Interviewer: The target is NrdH-redoxin from Actinomycetota: MRPWLCPAVTAHEPSSPGSPGSPAPAAPVPTPDVTVYWRPGCPFCTSLFRQLERAEVEHTRVNIWEDPEAAAVVRSIARGNETVPTVVVGGPGGVGLVNPNVAEILAAAGHR

The starting antibody Fv is: VH: QVQLQESGPGLVKPSQTLSLTCSFSGFLFNSEDMLLGWIRQPSGKGLEWLAYISHQGHTSYNPSLKSRLTISKDTSKNQVSLKITSVTAADTAVYFCARSYGMAIDYWGQGTLVTVSS VL: DIQMTQSTSSLSASVGDRVTITCRASQRIDNYLAWYQQKPGKAVKLLIYYASNLQSGVPSRFSGSGSGTDYTLTISSLQQEDFATYFCQQHYMFPETFGQGTKLEIK

The two are predicted to dock like this:
């Protein structure tokens, strides 16, 4: 737990086992969708963005102030709080992570 | 030197729209870590957060005021404004302009009193 | 909404005293708490952010502590200029909310 960051009151450990299925053909295997829910004025969000950029992790940024349904997604992951940054890996209904570091995001995405 | 200065009408009649402006100086409003906004303090009561706006124009409002609030900015004039529609005596308060940076309000204006009275 | 409670509305003390002011949140706010000083006719001043970090330019006699729901502001040796009203504020979730204040008065 990182006590100086946005609280991770609920640790989401629902990593699905990596699929043993056949990889996609020689084209790059699509990176699972990494969606970062954020808000303006959150230095933890901007720090995560810089870390993801340095690690070259593609991601979509969703500002919960503009999108009430996105805020509801965050509340469903963060025990009813709008704690950001909150990350979903694998598209809608995927693995939800509250205030993760990049290693946690990559692990959820099945990267090494 | 960071400064925030509120200006407002002083007196507003019930049912009218209350308009406030905050003029800011001593910093650029250009960081994702920074918000500008409004907090009020009714006489003898606690502080109540009203709204924030980001440098890109994203907004957040206190839901207790039921969309009576509009926050806006004019970057060319270094101003942030608040409107409250359909005011009542409950809207009588000192109104503060505030800057949030790093998850705290690091600068406040001196406040401007607005009285709602017939 | 998270209610912030400062159970003491006023407190009398003398210059040189060690003073503590308490703040309780209605749920865990995990150190997303700030302390402010308010004096009549002056802009409100940030003292402490993230529960325990001293804001730049604030004298080192001020300190913050606590966790979860219970937080304190301490002034280790009260000075004449420290007589003011002190507020806590949570910024864990919106709407951000404030304690009602503790007025520190000269004894």
């Amino acid at each position: 737990m990182r006590p100086w960051l946005c609280p991770a009151v609920t640790a989401h450990e629902p990593s699905s086992p990596g699929s043993p299925g056949s990889p996609a053909p020689a084209a790059p295997v699509p990176t699972p969708d990494v969606t970062v829910y954020w808000r303006p004025g959150c230095p933890f969000c901007t720090s995560l963005f810089r870390q993801l950029e340095r690690a070259e992790v593609e991601h979509t940024r969703v500002n919960i102030w503009e999108d009430p349904e996105a805020a509801a997604v965050v509340r469903s992951i963060a025990r009813g709080n709008e704690t950001v940054p909150t990350v979903v890996v694998g598209g809608p209904g995927g693995v939800g992570l509250v205030n993760p570091n990049v290693a946690e995001i990559l692990a959820a995405a099945g990267h090494r | 030197q960071v400064q925030l200065q509120e200006s407002g009408p002083g007196l507003v009649k019930p049912s009218q729209t209350l308009s406030l402006t905050c003029s800011f100086s001593g910093f650029l409003f250009n960081s994702e870590d920074m918000l500008l906004g409004w907090i009020r303090q009714p006489s003898g009561k606690g502080l109540e957060w009203l709204a924030y706006i980001s440098h890109q124009g994203h907004t957040s409002y206190n839901p207790s005021l039921k969309s009576r609030l509009t926050i806006s900015k004019d970057t060319s004039k270094n101003q942030v404004s608040l409107k409250i529609t359909s005011v009542t005596a409950a809207d009588t308060a000192v109104y503060f302009c505030a800057r949030s940076y790093g998850m705290a309000i690091d600068y406040w204006g001196q406040g401007t009193l607005v009285t709602v009275s017939s | 909404d998270i209610q912030m409670t400062q159970s003491t509305s006023s407190l009398s003390a003398s210059v040189g005293d060690r003073v503590t002011i308490t703040c309780r949140a209605s749920q865990r706010i995990d150190n997303y708490l700030a302390w402010y000083q308010q004096k009549p006719g002056k802009a409100v001043k940030l003292l402490i952010y993230y529960a325990s970090n001293l804001q730049s330019g604030v004298p080192s006699r001020f300190s913050g502590s606590g966790s979860g729901t219970d937080y304190t502001l301490t002034i280790s040796s009260l000075q004449q200029e420290d007589f003011a009203t002190y507020f806590c504020q949570q910024h864990y979730m919106f709407p951000e909310t404030f304690g009602q204040g503790t007025k520190l008065e000269i004894k």

All structures and outcomes here are computed predictions, not assay results.

Numbering each chain sequentially, with H: and L: marking the antibody's heavy and light chains and target residues unprefixed, what do H:Asp33→Gly, H:Tyr52→Leu and H:Ser60→Arg do?

Designer: H:Asp33 hydrogen-bonds to Thr46, and the other two rest against Trp65. Predicted affinity falls, so the starting design remains the template. No reliable pose emerges, and the three effects cannot be separated.

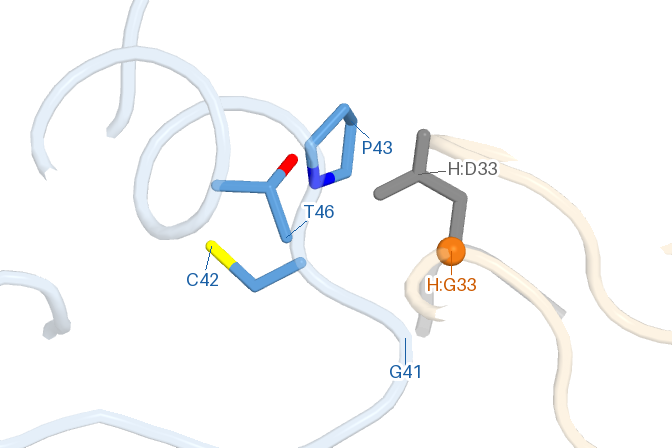
H:Asp33→Gly is overlaid on the template's pose near Pro43 and Thr46, with the old side chain gray, the new orange and target residues blue. Dashes in these pictures mark polar contacts in a single prediction; a bond that most other predictions lack is treated as absent in the text.

Interviewer: What about H:His58→Ser?

Designer: This CDR-H2 histidine touches Pro40 and both packs against and hydrogen-bonds to Asn63 and Glu66. Predicted affinity rises sharply, making this the template. Serine keeps both bonds without the packing, suggesting that a small polar group fits more comfortably. Elsewhere, L:Asp30 gains a hydrogen bond to Thr10 and H:Tyr52 leaves Trp65.

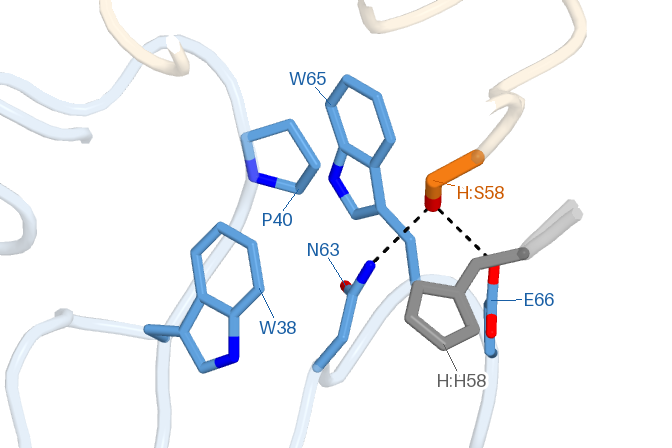
H:His58→Ser is shown with Pro40, Asn63 and Glu66.

Interviewer: And H:Glu32→Leu?

Designer: The CDR-H1 glutamate lies against Trp38, its backbone hydrogen-bonded to that of Gly41. The mutation is predicted to be harmless but no improvement, and is not kept. Leucine retains those contacts and adds Thr46 and Phe49. However, the pose shifts, separating L:Asp30 from Thr10 and L:Tyr92 from Ala8, which may offset the gain.

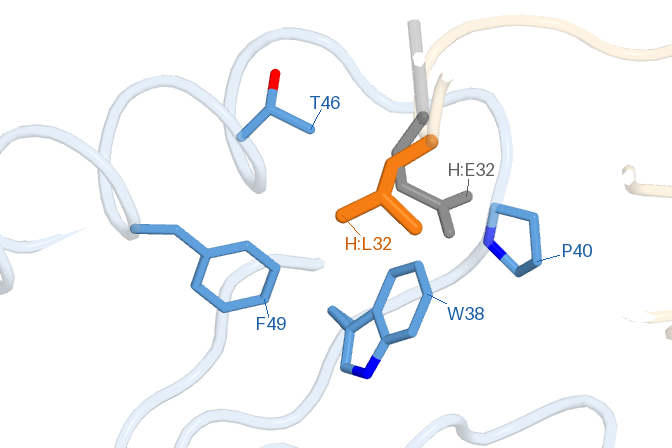
H:Glu32→Leu is shown with Trp38, Thr46 and Phe49.

Interviewer: How do H:Glu32→Ile, H:Asp33→Asn and L:Asp30→Met fare?

Designer: H:Glu32 contacts Trp38 and Gly41, while the aspartates bond to Thr46 and Thr10, respectively. This variant is expected to be a much weaker binder. In a shifted pose, isoleucine trades Trp38 for Phe49, asparagine keeps the Thr46 bond and touches Pro43, and methionine finds no lasting partner. Losing Thr10 is tolerated in the previous round, so that alone seems insufficient to explain the drop.

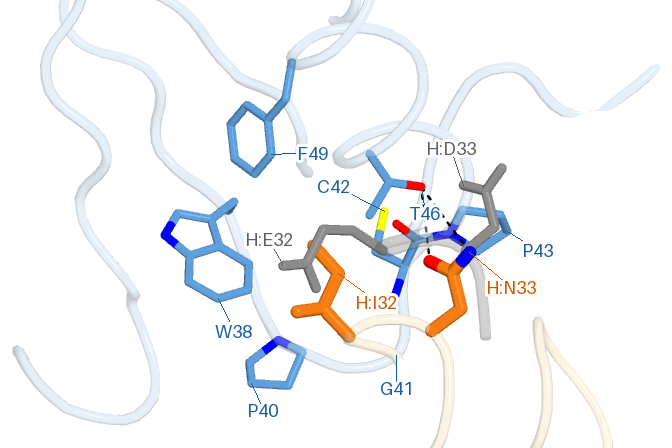
H:Glu32→Ile and H:Asp33→Asn appear with Trp38, Pro43, Thr46 and Phe49.

Interviewer: What about H:Ser58→Asn, H:Gly102→Pro and H:Ala104→Leu?

Designer: The serine bonds to Asn63 and Glu66; in CDR-H3, the glycine grazes Pro43 and the alanine has no consistent contact. Predicted affinity falls steeply. The complex cannot be placed reliably, so contacts offer no explanation.

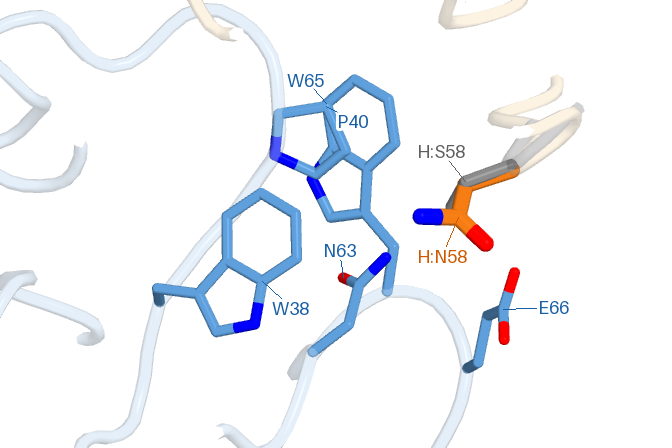
H:Ser58→Asn is overlaid on the template's pose near Asn63 and Glu66.

Interviewer: And H:Ser58→Asn alone?

Designer: Replacing just this partner of Asn63 and Glu66 is predicted to impair binding severely. Asparagine keeps the Asn63 bond, loses Glu66 and presses against Pro40. The pose shifts, and the light chain loses Ala8 and Thr10 while gaining Val9. The larger amide probably cannot match serine's geometry, which could also account for the previous round.

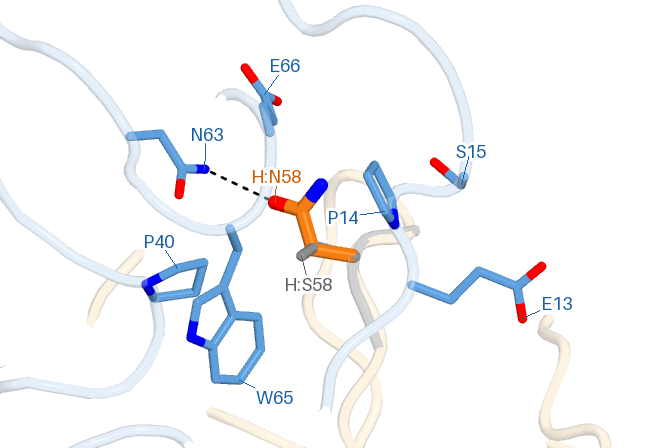
H:Ser58→Asn appears near Pro40, Asn63 and Glu66, with the template overlaid on the new pose.

Interviewer: What does L:Phe94→Trp do?

Designer: This CDR-L3 ring sits against Arg39 and Trp65. Predicted affinity is essentially unchanged, and the template stays. Tryptophan contacts Trp4 instead, and L:Asp30 loses its Thr10 bond, suggesting that the original contacts are replaceable.

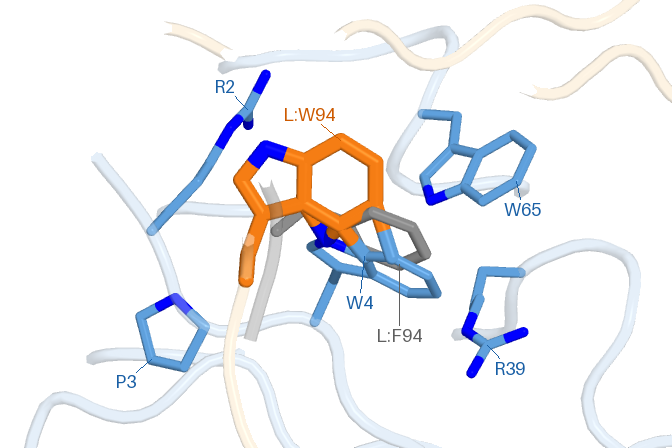
L:Phe94→Trp is shown with Trp4, Arg39 and Trp65.

Interviewer: And H:Ala104→Val?

Designer: The alanine makes no stable contact with the target. The mutation is predicted to be helpful and joins the template. Valine makes none either, though H:Asp33 now packs against Pro43 and L:Tyr92 leaves Ala8. The branched side chain may steady CDR-H3, but the contacts do not establish that.

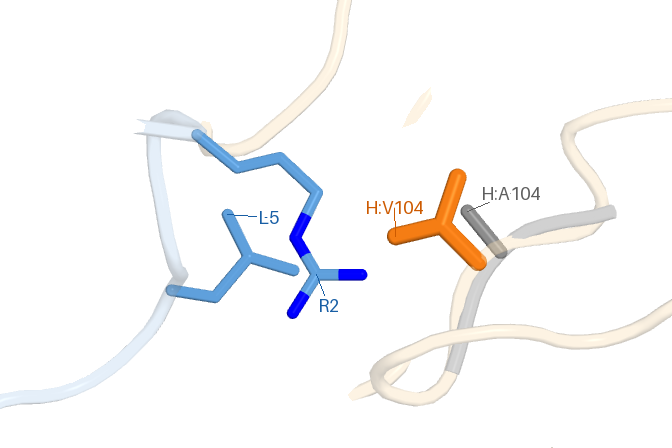
H:Ala104→Val is shown with Arg2 and Leu5.

Interviewer: What happens with L:Glu96→Thr?

Designer: This CDR-L3 glutamate forms a salt bridge with Arg39. The mutation is predicted to be very harmful, and no dependable pose remains. Threonine is shorter and uncharged, so the likely cause is the loss of an anchoring charge pair.

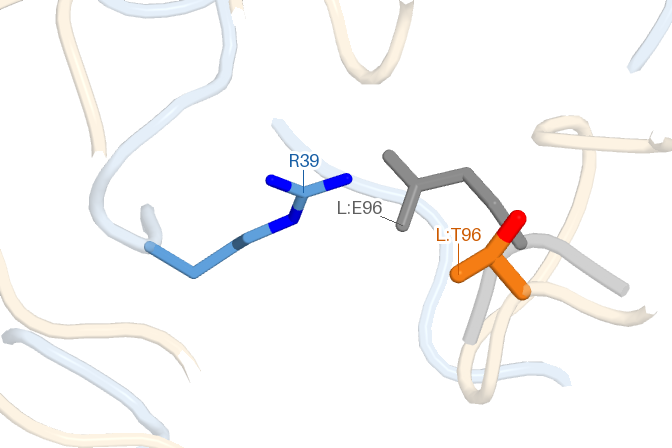
L:Glu96→Thr is overlaid on the template's pose near Arg39.

Interviewer: How about H:Asp33→Leu, H:Ser58→Ile and L:Phe94→Val?

Designer: The first two supply hydrogen bonds to Thr46, Asn63 and Glu66, and the ring meets Arg39 and Trp65. Predicted affinity falls sharply. Leucine touches Pro43, isoleucine meets Pro40, Trp65 and Glu66, and valine only brushes the ring's partners. The pose shifts, bringing H:Met103 to Gly41 and Cys42 and L:Gln27 to Asn81, but these gains apparently cannot replace the lost hydrogen bonds.

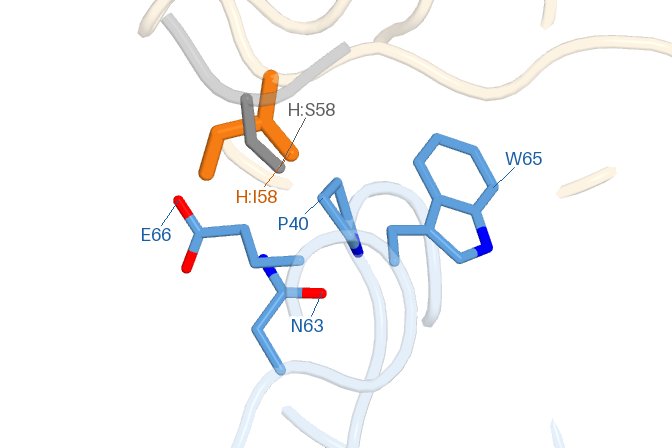
H:Ser58→Ile is shown with Pro40, Asn63, Trp65 and Glu66.

Interviewer: And H:Leu35→Gln, H:Gly102→Thr and L:Phe94→Gln?

Designer: The leucine nestles against Pro40, Gly41 and Trp65, the glycine skims Trp4 and Pro43, and the phenylalanine meets Arg39 and Trp65. The variant is expected to be a far weaker binder, with no trustworthy pose. Polar glutamines may suit the nonpolar surface around Trp65 poorly, though no mutation is isolated.

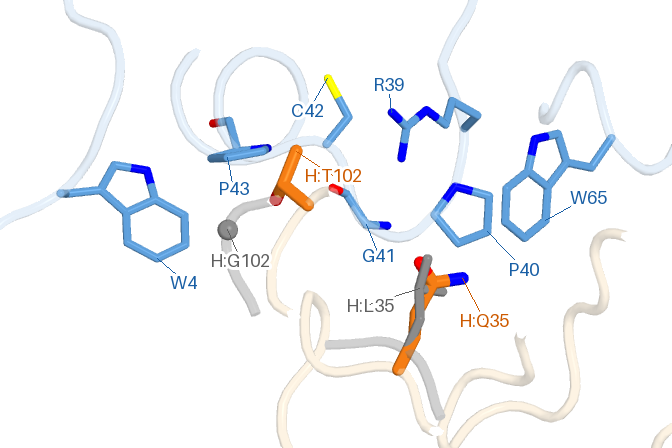
H:Gly102→Thr and H:Leu35→Gln are overlaid on the template's pose near Pro40, Pro43 and Trp65.

Interviewer: What of H:Asp33→Gly, H:Leu35→Phe and L:Asp30→Leu?

Designer: H:Asp33 engages Pro43 and Thr46, H:Leu35 covers Pro40, Gly41 and Trp65, and L:Asp30 now has no regular partner. The combination is predicted to impair binding greatly, and its pose is uncertain. Glycine cannot make the aspartate's side-chain bond, and phenylalanine may crowd the leucine's site; either could contribute.

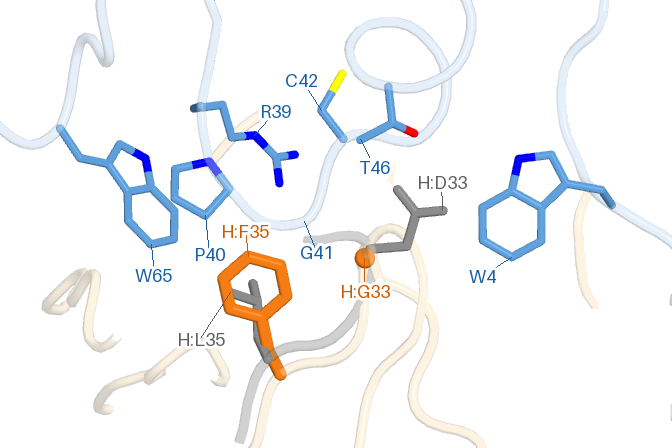
H:Leu35→Phe and H:Asp33→Gly are overlaid on the template's pose near Pro40, Thr46 and Trp65.

Interviewer: What about H:Tyr101→Arg, L:Asp30→Gly and L:Tyr92→Glu?

Designer: None of the three consistently touches the target. Predicted affinity falls a long way. L:Glu92 gains a backbone hydrogen bond to Ala8, the other two remain unengaged, and H:Asp33 leaves Pro43. These modest changes do not explain so large a loss.

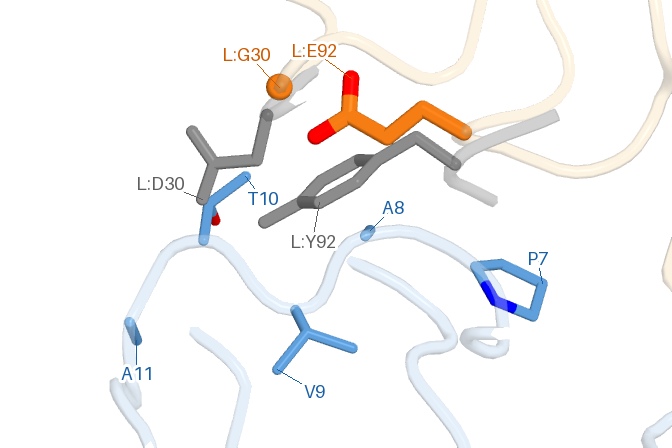
L:Tyr92→Glu and L:Asp30→Gly appear with Ala8, Val9 and Thr10.

Interviewer: And H:Tyr101→Ile, H:Gly102→Asn and L:Tyr92→Trp?

Designer: The tyrosines lack stable contacts, and the glycine lightly touches Trp4 and Pro43. This set is predicted to be very harmful. Asparagine meets Pro43 and tryptophan meets Pro7 and Ala8, but the pose moves and H:Asp33 again loses Pro43. The original CDR-H3 residues may help shape their loop, although neither is changed alone.

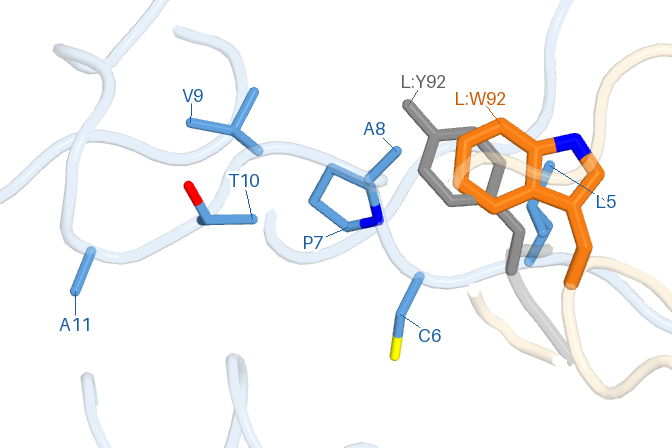
L:Tyr92→Trp is shown with Pro7 and Ala8.

Interviewer: How do H:Asp33→Tyr, L:Tyr92→Phe and L:Phe94→Tyr fare?

Designer: H:Asp33 contacts Pro43 and Thr46, L:Tyr92 has no firm partner, and L:Phe94 meets Arg39 and Trp65. The variant is expected to be a weaker binder. H:Tyr33 bonds to Arg50 instead of Thr46, L:Phe92 grazes Phe44, and L:Tyr94 keeps both partners. The pose shifts and H:Glu32 loses Trp38, perhaps because of its bulkier neighbour.

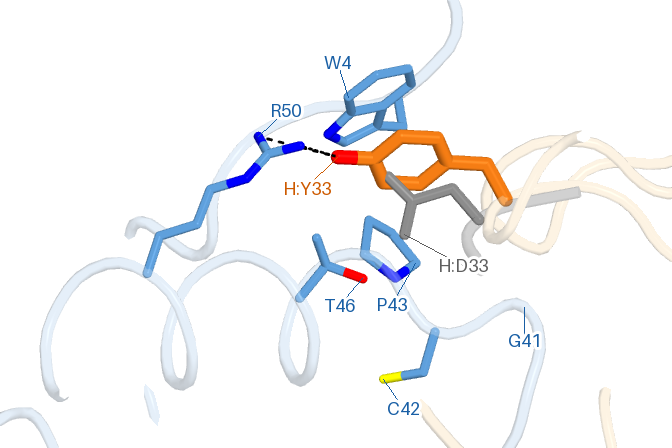
H:Asp33→Tyr is shown with Pro43, Thr46 and Arg50.

Interviewer: What about H:Ser31→Asp, L:Tyr32→Phe and L:Phe94→Pro?

Designer: The serine has no lasting contact, the CDR-L1 tyrosine brushes Leu5 and Phe44, and L:Phe94 rests on Arg39 and Trp65. Together these mutations are predicted to improve binding, and all are kept. L:Phe32 settles against Val9 and Phe44, L:Pro94 only skims Arg39, and H:Asp31 stays unengaged while H:Glu32 gains Thr46. Removing the tyrosine's hydroxyl may suit that nonpolar patch, but the credit belongs to the set.

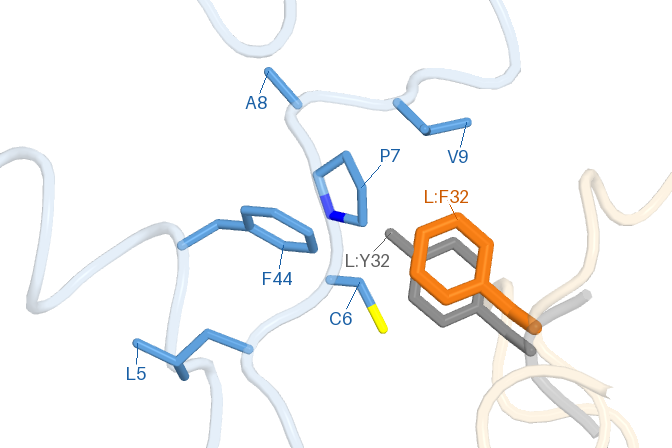
L:Tyr32→Phe is shown with Leu5, Val9 and Phe44.

Interviewer: Which design comes out best overall?

Designer: The one carrying H:Ser31→Asp, H:His58→Ser, H:Ala104→Val, L:Tyr32→Phe and L:Phe94→Pro. It is expected to be a much stronger binder than the start, and its interface is confidently modelled.

Its sequence is: VH: QVQLQESGPGLVKPSQTLSLTCSFSGFLFNDEDMLLGWIRQPSGKGLEWLAYISHQGSTSYNPSLKSRLTISKDTSKNQVSLKITSVTAADTAVYFCARSYGMVIDYWGQGTLVTVSS VL: DIQMTQSTSSLSASVGDRVTITCRASQRIDNFLAWYQQKPGKAVKLLIYYASNLQSGVPSRFSGSGSGTDYTLTISSLQQEDFATYFCQQHYMPPETFGQGTKLEIK

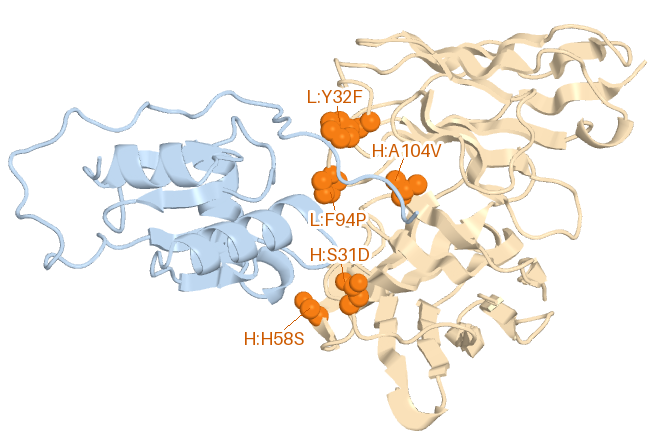
The whole complex shows the target in pale blue and the binder in pale orange, with side chains that differ from the start as orange spheres.

Interviewer: So what does this target want from a binder?

Designer: The predictions most clearly favor a small hydroxyl side chain at H:58, bonding to both Asn63 and Glu66, and glutamate at L:96, paired with Arg39. Single mutations support both, along with valine at H:104, which seems to act indirectly.

Combined mutations point more tentatively to aspartate at H:33 for Thr46, leucine at H:35 against Pro40, Gly41 and Trp65, and phenylalanine at L:32 against Val9 and Phe44. Position L:94 tolerates quite different shapes, and H:32 accepts glutamate or leucine, keeping its backbone bond to Gly41.

The predictions argue against enlarging H:58, removing the charge at L:96 or trading the heavy chain's hydrogen bonds for nonpolar bulk. They also suggest caution at H:Tyr101 and H:Gly102, where having little contact with the target may not mean a residue is free to change.